# Tuning an antibody Fv against GpW

An arginine in a strand was the most distinctive residue of this site on GpW protein from Desulfoluna spongiiphila: the starting antibody met it with a salt bridge, a hydrogen bond, nonpolar packing and a nearby positive charge all at once.

The target sequence: MAYTQDDLSAVQTAIISLATGKRVVRVMLSSGKTIEYDTAGLKDLKTLRSEIQAELNAAAGKRRFFRTVTSKGL

The starting Fv: VH: EVQLVESGGGLVQPGGSLRLSCEASEITISDNYMNWVRQAPGKGLEWVSIITTRGVTDYADSVKGRFTISRDNSKNTMYLQMNSLRAEDTAVYYCARERGRRGLDFWGQGTLVTVSS VL: QSVLTQPPSVSAAPGQKVTISCSGSSSKVFINGVSWYQQLPGTAPKLLIYDNNKRASGIPDRFSGSKSGTSATLGITGLQTGDEADYYCGTPDPGSIGRVFGGGTKLTVL

Predicted structure:
């Protein structure tokens, strides 16, 4: 499952909306999944944010390793 | 071929009620996110209401407390109960199927609601 | 309040190109993707473009979409008299389960 920066932004927007009084929100992931959340689901939504952030951080680390190796091999 | 057919429109006085129906073929209402969208004469599209596959509902602020979306899965039909109708509710009402980021990919032909003294 | 602004009208001659803009007030307005709908006179709306730039089934490639920041654009090339219609942008409203539409743009083919 490949997440995007747009997925992270969507989840963060949904968290803020619930925290500021919206009764229900939805997250529409780039994969095509759509999930509704209310305040009872806020913990699951924060867990999803952590998963997305961890995947994006890992991808950024792979790009950093690739650039470092390429630079030294010039 | 997917078809959505609205019915139940008509002329009603302010403060009155109507129930709109949207009957689906070739898709199952309960397996899809379903929407009501309206268009006042000579005006643009206005989103009205949604019911999700899990039965979660929401409404435009202009209709909250007056309109109720529901469905009857045995009849493969979605409804819009409209109470306390106002002149500004005069519009063609469409039902539409939503597929997430694909938007509203199937529409009915609409049913006209006229609220007039 | 998510508001999508479109020009009220555009026009061009057959064979020409037009663009129709759709602007939102928030940097996150189009986080859930933009869709475009065509409404021919006297008919229901029809989906043209979804997820910013993907054509719906059966839509010719002279219809295109793009998004940049808070602005989305529908492009139509090789205009035909049959393209004369109202065009609406729409998006799932960020932070809710509802949707919002632009005010619509009337395309006249002269």
């Amino acid at each position: 499952m490949a997440y995007t920066q747009d997925d992270l932004s969507a989840v963060q927007t949904a968290i803020i909306s619930l925290a500021t009084g919206k009764r229900v929100v939805r997250v529409m992931l780039s994969s095509g999944k759509t999930i509704e959340y209310d305040t009872a689901g806020l913990k699951d939504l924060k867990t999803l944010r952590s998963e997305i952030q961890a995947e994006l951080n890992a991808a950024a680390g792979k790009r950093r390793f690739f650039r470092t190796v390429t630079s030294k091999g010039l | 071929e997917v078809q959505l057919v609205e019915s139940g429109g008509g002329l009603v006085q302010p403060g009155g009620s109507l129930r709109l129906s949207c009957e689906a073929s070739e898709i199952t209402i309960s397996d899809n996110y379903m929407n009501w969208v309206r268009q006042a004469p000579g005006k643009g599209l206005e989103w009205v209401s949604i019911i999700t596959t899990r039965g979660v509902t929401d409404y435009a602020d202009s209709v909250k407390g007056r309109f109720t979306i529901s469905r009857d899965n045995s009849k493969n039909t979605m409804y819009l109960q409209m109470n306390s109708l106002r002149a500004e509710d005069t519009a063609v009402y469409y039902c539409a199927r939503e597929r997430g980021r694909r938007g509203l990919d199937f529409w009915g032909q609409g049913t006209l609601v006229t609220v007039s003294s | 309040q998510s508001v999508l602004t479109q020009p009220p009208s555009v026009s061009a001659a057959p064979g020409q190109k037009v663009t129709i803009s759709c602007s939102g007030s928030s940097s996150k307005v189009f986080i859930n993707g933009v869709s475009w709908y065509q409404q021919l006179p006297g008919t229901a709306p029809k989906l043209l473009i979804y997820d910013n730039n993907k054509r719906a089934s059966g839509i010719p490639d002279r219809f295109s979409g793009s998004k940049s920041g808070t602005s989305a654009t529908l492009g139509i090339t090789g205009l035909q008299t049959g393209d004369e219609a109202d065009y609406y942008c729409g998006t799932p409203d960020p932070g809710s389960i509802g949707r919002v539409f632009g005010g619509g743009t009337k395309l006249t083919v002269l």

All structures and binding changes here were predicted by computer, with nothing measured at the bench. Numbering runs sequentially along each chain. Antibody residues carry VH or VL, and the rest belong to GpW.

That arginine, Arg26, paired with VH Glu98 and lay near VL Arg99, while VL Ile97 rested along Val24, Val25 and Arg26. VH Tyr33, VH Thr52 and VH Arg54 surrounded Glu36, and VH Asp58 paired with Arg23. VL Asn32 and VL Pro92 touched Met28, and VL Ile31 reached helical Ser9 and Ala10.

## Design 1: VL 92

Changing VL proline 92 to valine gave a large predicted loss against the starting design. The CDR-L3 proline had rested against Met28, and with valine the complex could not be modelled reliably. A branched side chain may have fitted poorly in this part of the loop.

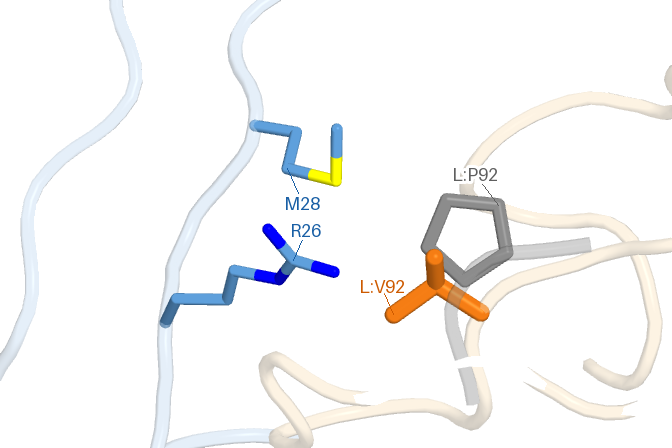
VL proline 92 to valine, overlaid on the earlier pose, with the old side chain gray, the new one orange and target Arg26 and Met28 blue. The close-ups each come from a single predicted structure, whose polar contacts are dashed; some don't hold up in repeat predictions, and the text doesn't count them.

## Design 2: VL 97

VL isoleucine 97 to tyrosine underperformed badly in silico. Besides covering Val24 through Arg26, this CDR-L3 residue had made a backbone hydrogen bond to Arg26. The variant had no trustworthy placement, perhaps because the larger ring could not lie as close to the strand.

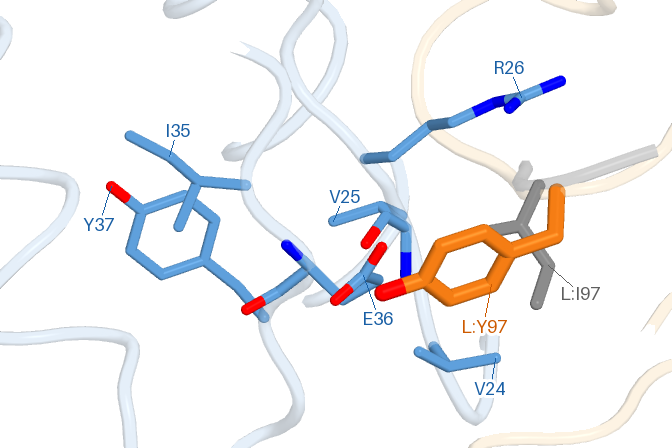
VL isoleucine 97 to tyrosine, overlaid on the earlier pose near target Val24, Val25, Arg26 and Tyr37.

## Design 3: VH 52 and 57

VH threonine 52 to lysine with VH threonine 57 to glutamate was expected to hurt greatly. In CDR-H2, the first threonine had touched Glu36 and the second had made a backbone hydrogen bond to Arg23. The new charges looked complementary on paper, but no convincing complex emerged, and neither substitution could be blamed separately.

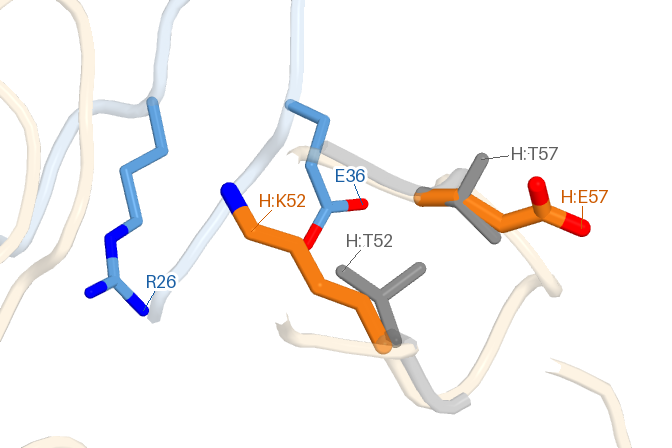
VH threonine 52 to lysine and VH threonine 57 to glutamate, overlaid on the earlier pose with target Arg26 and Glu36.

## Design 4: VH 54

A predicted loss followed from VH arginine 54 to leucine. The CDR-H2 arginine had formed a salt bridge with Glu36, which leucine cannot do. That missing charge was a plausible cause, though the variant's position was too uncertain to confirm it.

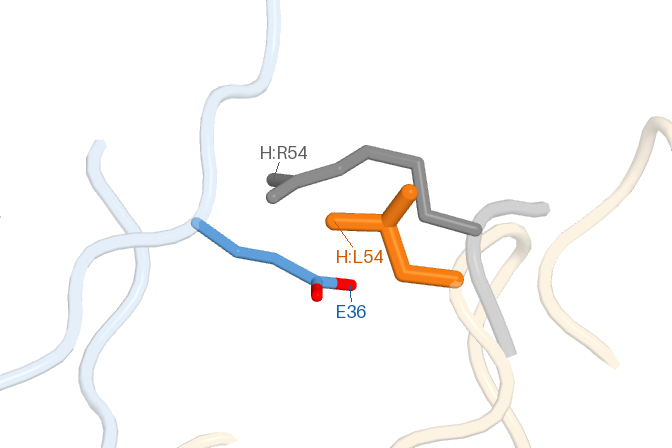
VH arginine 54 to leucine beside target Glu36.

## Design 5: VL 96

VL serine 96 to threonine underperformed in silico. The CDR-L3 serine had only grazed Val24, Val25 and Arg26, yet one extra methyl group left the docking uncertain. Such faint contacts did not explain the result.

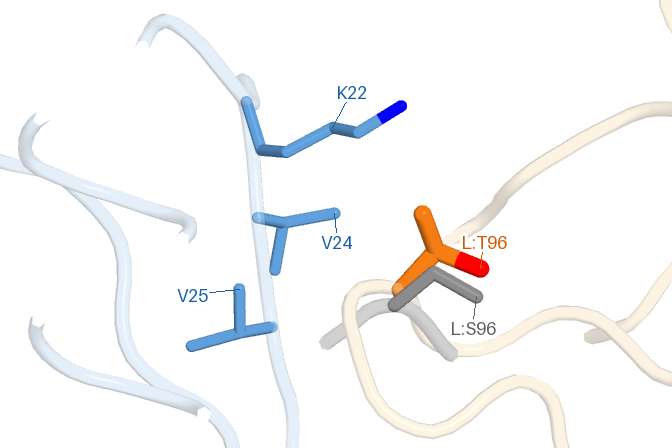
VL serine 96 to threonine near target Lys22, Val24 and Val25.

## Design 6: VL 28

VL lysine 28 to asparagine gave a predicted gain and became the running best. The CDR-L1 lysine had scarcely reached Thr13, whereas asparagine hydrogen-bonded to it, and VL Ile31 picked up contact with Asp6. A short, neutral amide probably suited this helix hydroxyl better than a long, flexible cation did.

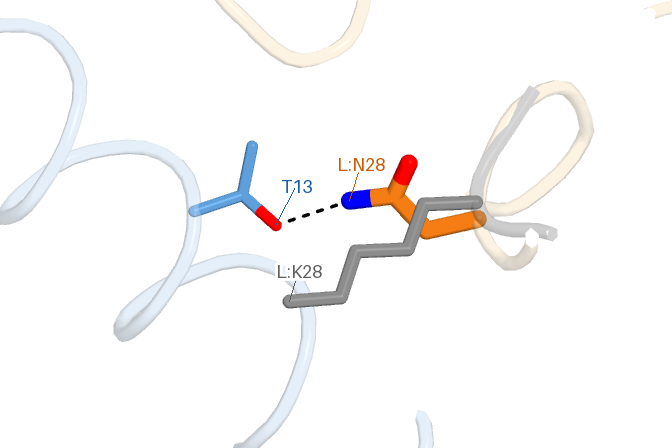
VL lysine 28 to asparagine beside target Thr13.

## Design 7: VH 98 and VL 92

Combining VH glutamate 98 to glycine with VL proline 92 to arginine produced a large predicted loss. The CDR-H3 glutamate had paired with Arg26 and the proline had touched Met28, but the variant's contacts could not be read reliably. Removing an acid while adding a base near Arg26 was plausibly unfavorable, although the two effects were not separated.

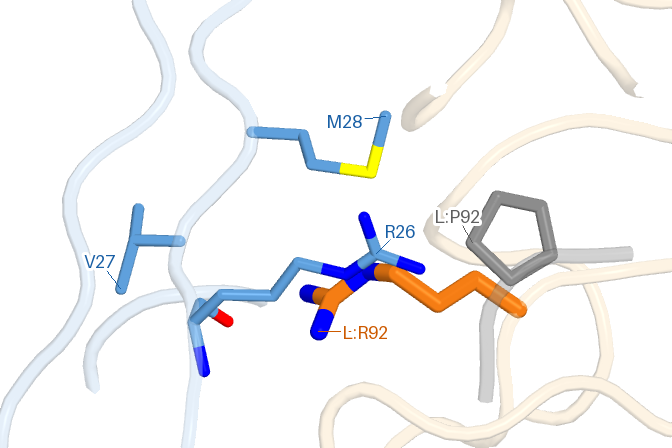
VL proline 92 to arginine, overlaid on the earlier pose with target Arg26, Val27 and Met28.

## Design 8: VH 57

VH threonine 57 to asparagine outperformed the running best in silico and was carried forward. The backbone hydrogen bond to Arg23 persisted, and neighboring VH Val56 gained contact with Glu36. The benefit may therefore have come from a small adjustment of CDR-H2, since the amide added no evident contact itself.

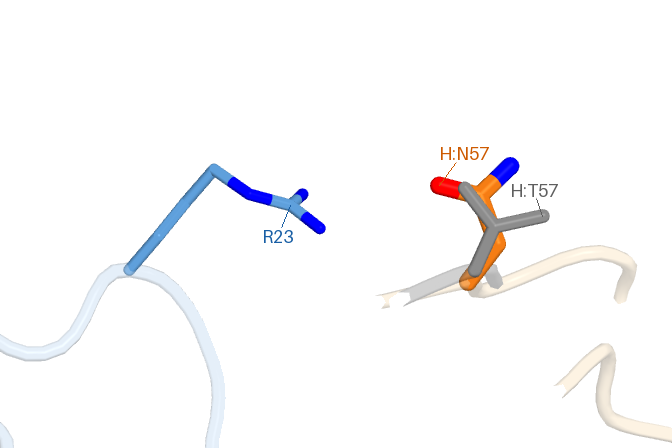
VH threonine 57 to asparagine beside target Arg23.

## Design 9: VH 58 and 101

VH aspartate 58 to tryptophan plus VH arginine 101 to lysine was expected to hurt severely. The aspartate had paired with Arg23 and touched Val24, while the CDR-H3 arginine had hydrogen-bonded to the Met28 backbone. No dependable arrangement remained. Trading a salt bridge for a bulky ring was one possible cause, but neither substitution was tried alone.

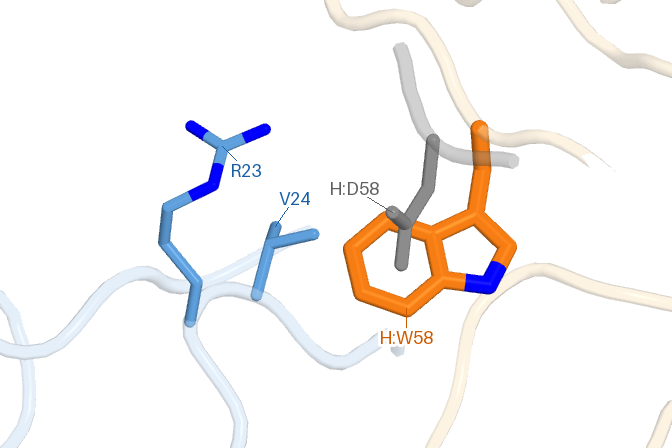
VH aspartate 58 to tryptophan near target Arg23 and Val24.

## Design 10: VL 98

VL glycine 98 to arginine brought a predicted loss. This CDR-L3 position kept its backbone hydrogen bond to Arg26, but CDR-H2 contacts shifted. VH Thr52 gained a hydrogen bond to Glu36 and VH Arg54 packed against it, while VH Asp58 lost both Arg23 and Val24. The broken salt bridge may have outweighed the additions.

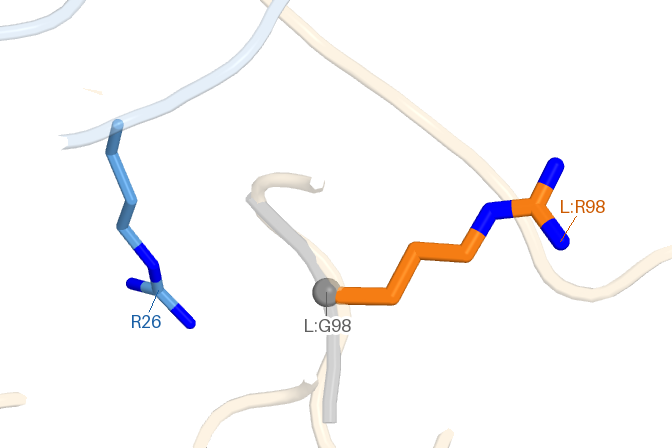
VL glycine 98 to arginine beside target Arg26.

## Design 11: VH 54 and VL 31

With VH arginine 54 to tryptophan and VL isoleucine 31 to lysine, the Fv underperformed in silico. It also docked differently. Where the arginine had bonded to Glu36, tryptophan lay against Ile16, Ala19 and Thr20, sharing a backbone hydrogen bond with Ala19. The isoleucine had touched Asp6 and Ser9, but lysine found no lasting partner. The new nonpolar contacts apparently did not repay what was surrendered.

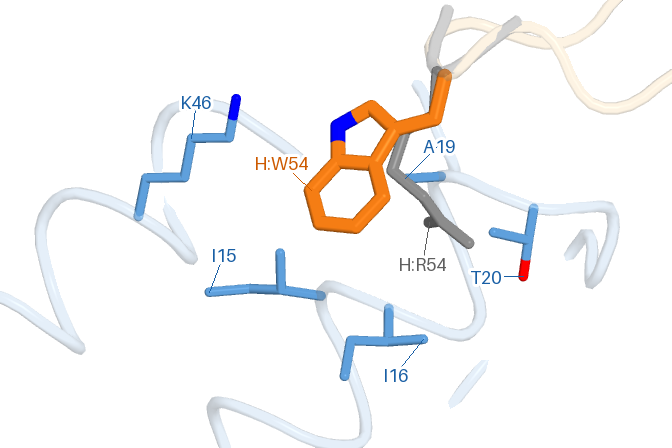
VH arginine 54 to tryptophan, with the old binder overlaid on the new pose near target Ile16, Ala19 and Thr20.

## Design 12: VL 96

VL serine 96 to glutamine was expected to hurt. Like serine, glutamine made only glancing contacts, now with Ser17, Lys22, Val25 and Arg26, and adjacent VL Ile97 lost its packing against Val25. Together with the threonine result, this suggested that a larger residue here disturbed the loop's fit.

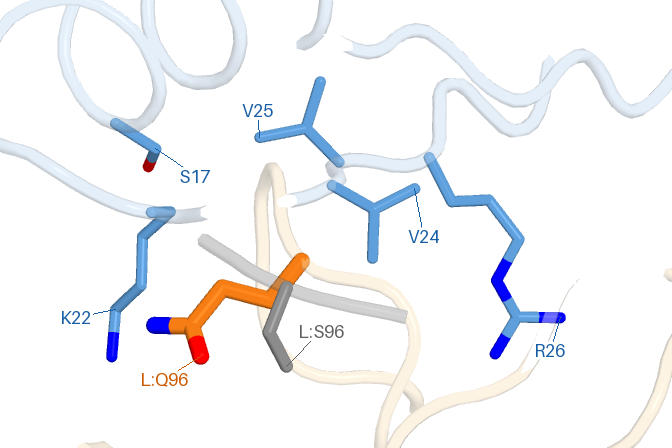
VL serine 96 to glutamine among target Ser17, Lys22, Val24, Val25 and Arg26.

## Design 13: VH 33 and VL 28

VH tyrosine 33 to arginine together with VL asparagine 28 to serine gave a predicted loss. The CDR-H1 tyrosine had covered Thr34 and Glu36 and hydrogen-bonded to the latter. Arginine still touched Thr34, bonded to its backbone and formed a salt bridge with Glu36, but VH Arg54 lost its own bridge and VH Val56 left Glu36. Meanwhile, serine dropped the Thr13 bond and VL Ile31 lost Asp6. Either side could have been responsible.

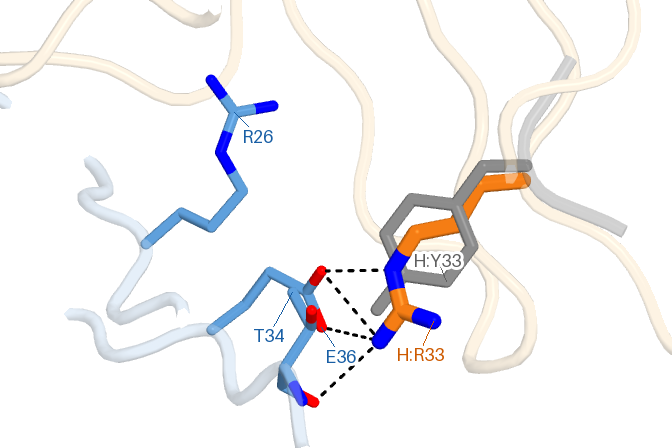
VH tyrosine 33 to arginine near target Arg26, Thr34 and Glu36.

## Design 14: VH 57 and VL 92

VH asparagine 57 to tryptophan with VL proline 92 to alanine outperformed in silico, and both entered the running best. Tryptophan kept the backbone hydrogen bond to Arg23 and also lay against that residue, a common partnership for an aromatic ring and an arginine. Alanine preserved the Met28 contact.

Elsewhere, VL Ser96 gained a backbone-to-backbone hydrogen bond with Arg26, while VH Arg101 lost its bond to Met28. Compact alanine may have let CDR-L3 settle in a way valine could not, but the credit belonged to the pair.

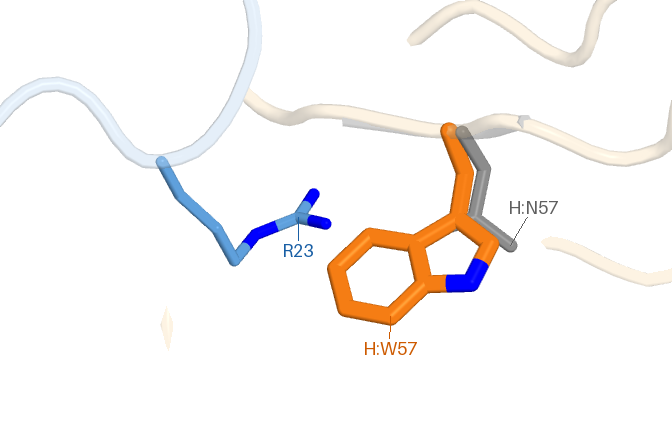
VH asparagine 57 to tryptophan beside target Arg23.

## Design 15: VH 56 and VL 98

VH valine 56 to serine plus VL glycine 98 to arginine was predicted to be roughly neutral and was not kept. Serine replaced packing against Val24 and Glu36 with a hydrogen bond to Glu36. Where glycine had only skimmed Arg26, arginine made a backbone hydrogen bond to it, but approached positively charged Lys22.

VH Thr52 gained a bond to Glu36 and VH Arg101 regained Met28. However, VH Tyr33 lost Glu36, and VH Arg54 exchanged its salt bridge for packing. These changes seemed to cancel.

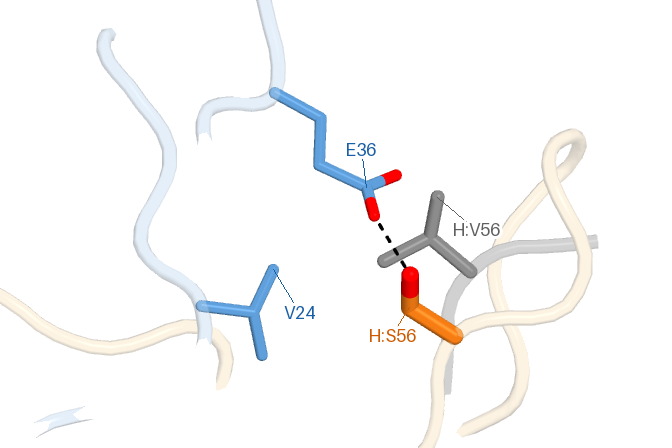
VH valine 56 to serine near target Val24 and Glu36.

## Design 16: VL 99

A large predicted loss came from VL arginine 99 to asparagine. The CDR-L3 arginine had sat near Arg26, an apparent repulsion, yet replacing it left no credible complex. The target contacts did not explain this, although the arginine might have supported the antibody's own loops.

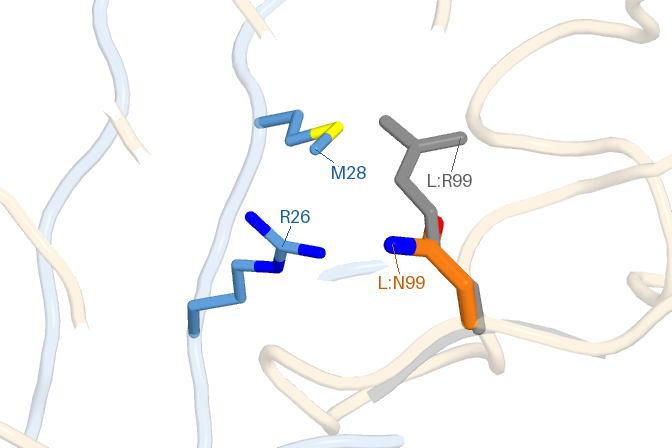
VL arginine 99 to asparagine, overlaid on the earlier pose with target Arg26 and Met28.

## Design 17: VL 98

VL glycine 98 to arginine, made alone on the newer running best, underperformed heavily in silico. Glycine's faint touch on Arg26 gave way to no consistent contact. The VH Asp58 salt bridge to Arg23, the VH Val56 contact with Glu36 and the VL Ser96 bond to Arg26 all disappeared. Comparison with design 15 suggested that serine at VH 56 had offset this arginine's cost.

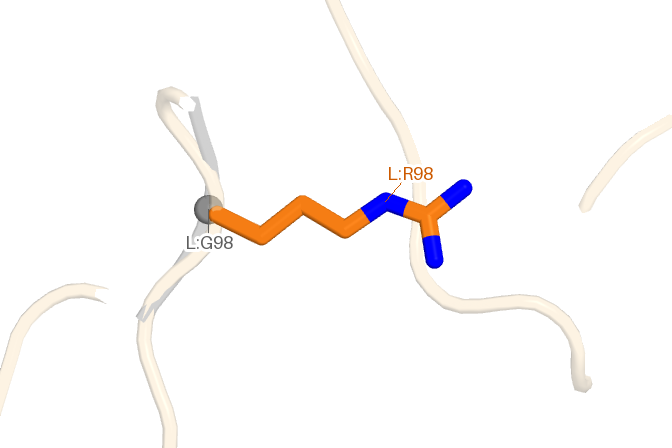
VL glycine 98 to arginine, with the old binder overlaid on the new pose and no target residue close enough to draw.

## Design 18: VH 102

VH arginine 102 to isoleucine left the prediction about level, so the running best stood. Neither side chain at this CDR-H3 position engaged GpW consistently, which probably explained why such a marked chemical change mattered so little.

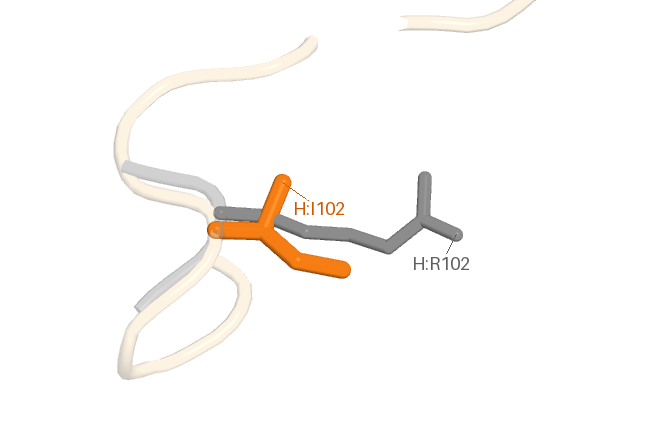
VH arginine 102 to isoleucine, with no target residue near enough to show.

## What GpW wants from a binder

Design 14 was the best overall. It carried VH threonine 57 to tryptophan, VL lysine 28 to asparagine and VL proline 92 to alanine. It far outperformed the start in silico, although its modelled interface was only moderately confident.

Its sequence: VH: EVQLVESGGGLVQPGGSLRLSCEASEITISDNYMNWVRQAPGKGLEWVSIITTRGVWDYADSVKGRFTISRDNSKNTMYLQMNSLRAEDTAVYYCARERGRRGLDFWGQGTLVTVSS VL: QSVLTQPPSVSAAPGQKVTISCSGSSSNVFINGVSWYQQLPGTAPKLLIYDNNKRASGIPDRFSGSKSGTSATLGITGLQTGDEADYYCGTADPGSIGRVFGGGTKLTVL

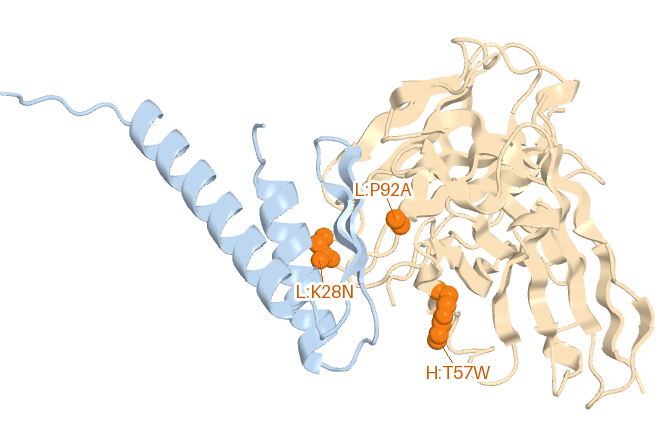
The whole final complex, with GpW pale blue, the Fv pale orange and the side chains changed from the start as orange spheres.

The predictions favored complementary charges at three places: VH Asp58 opposite Arg23, VH Glu98 opposite Arg26 and VH Arg54 opposite Glu36. The evidence for the two acids was less direct, since each was replaced only alongside another substitution. VH Tyr33, VH Thr52 and VH Val56 completed the surroundings of Glu36, and the best design put an aromatic ring at VH 57 against Arg23.

Along Val24 to Met28, the predictions favored a close-fitting CDR-L3, with aliphatic VL Ile97 between small VL Ser96 and VL Gly98, and compact VL Ala92 joining VL Asn32 at Met28. On the helix, they favored an amide at VL 28 for Thr13, with nonpolar VL Ile31 against Ser9 and Ala10.

They argued against enlarging VL 96 or VL 97, placing valine at VL 92, adding arginine at VL 98 on its own, or making VH 54 hydrophobic. They also favored keeping VL Arg99, despite its closeness to the positive charge of Arg26.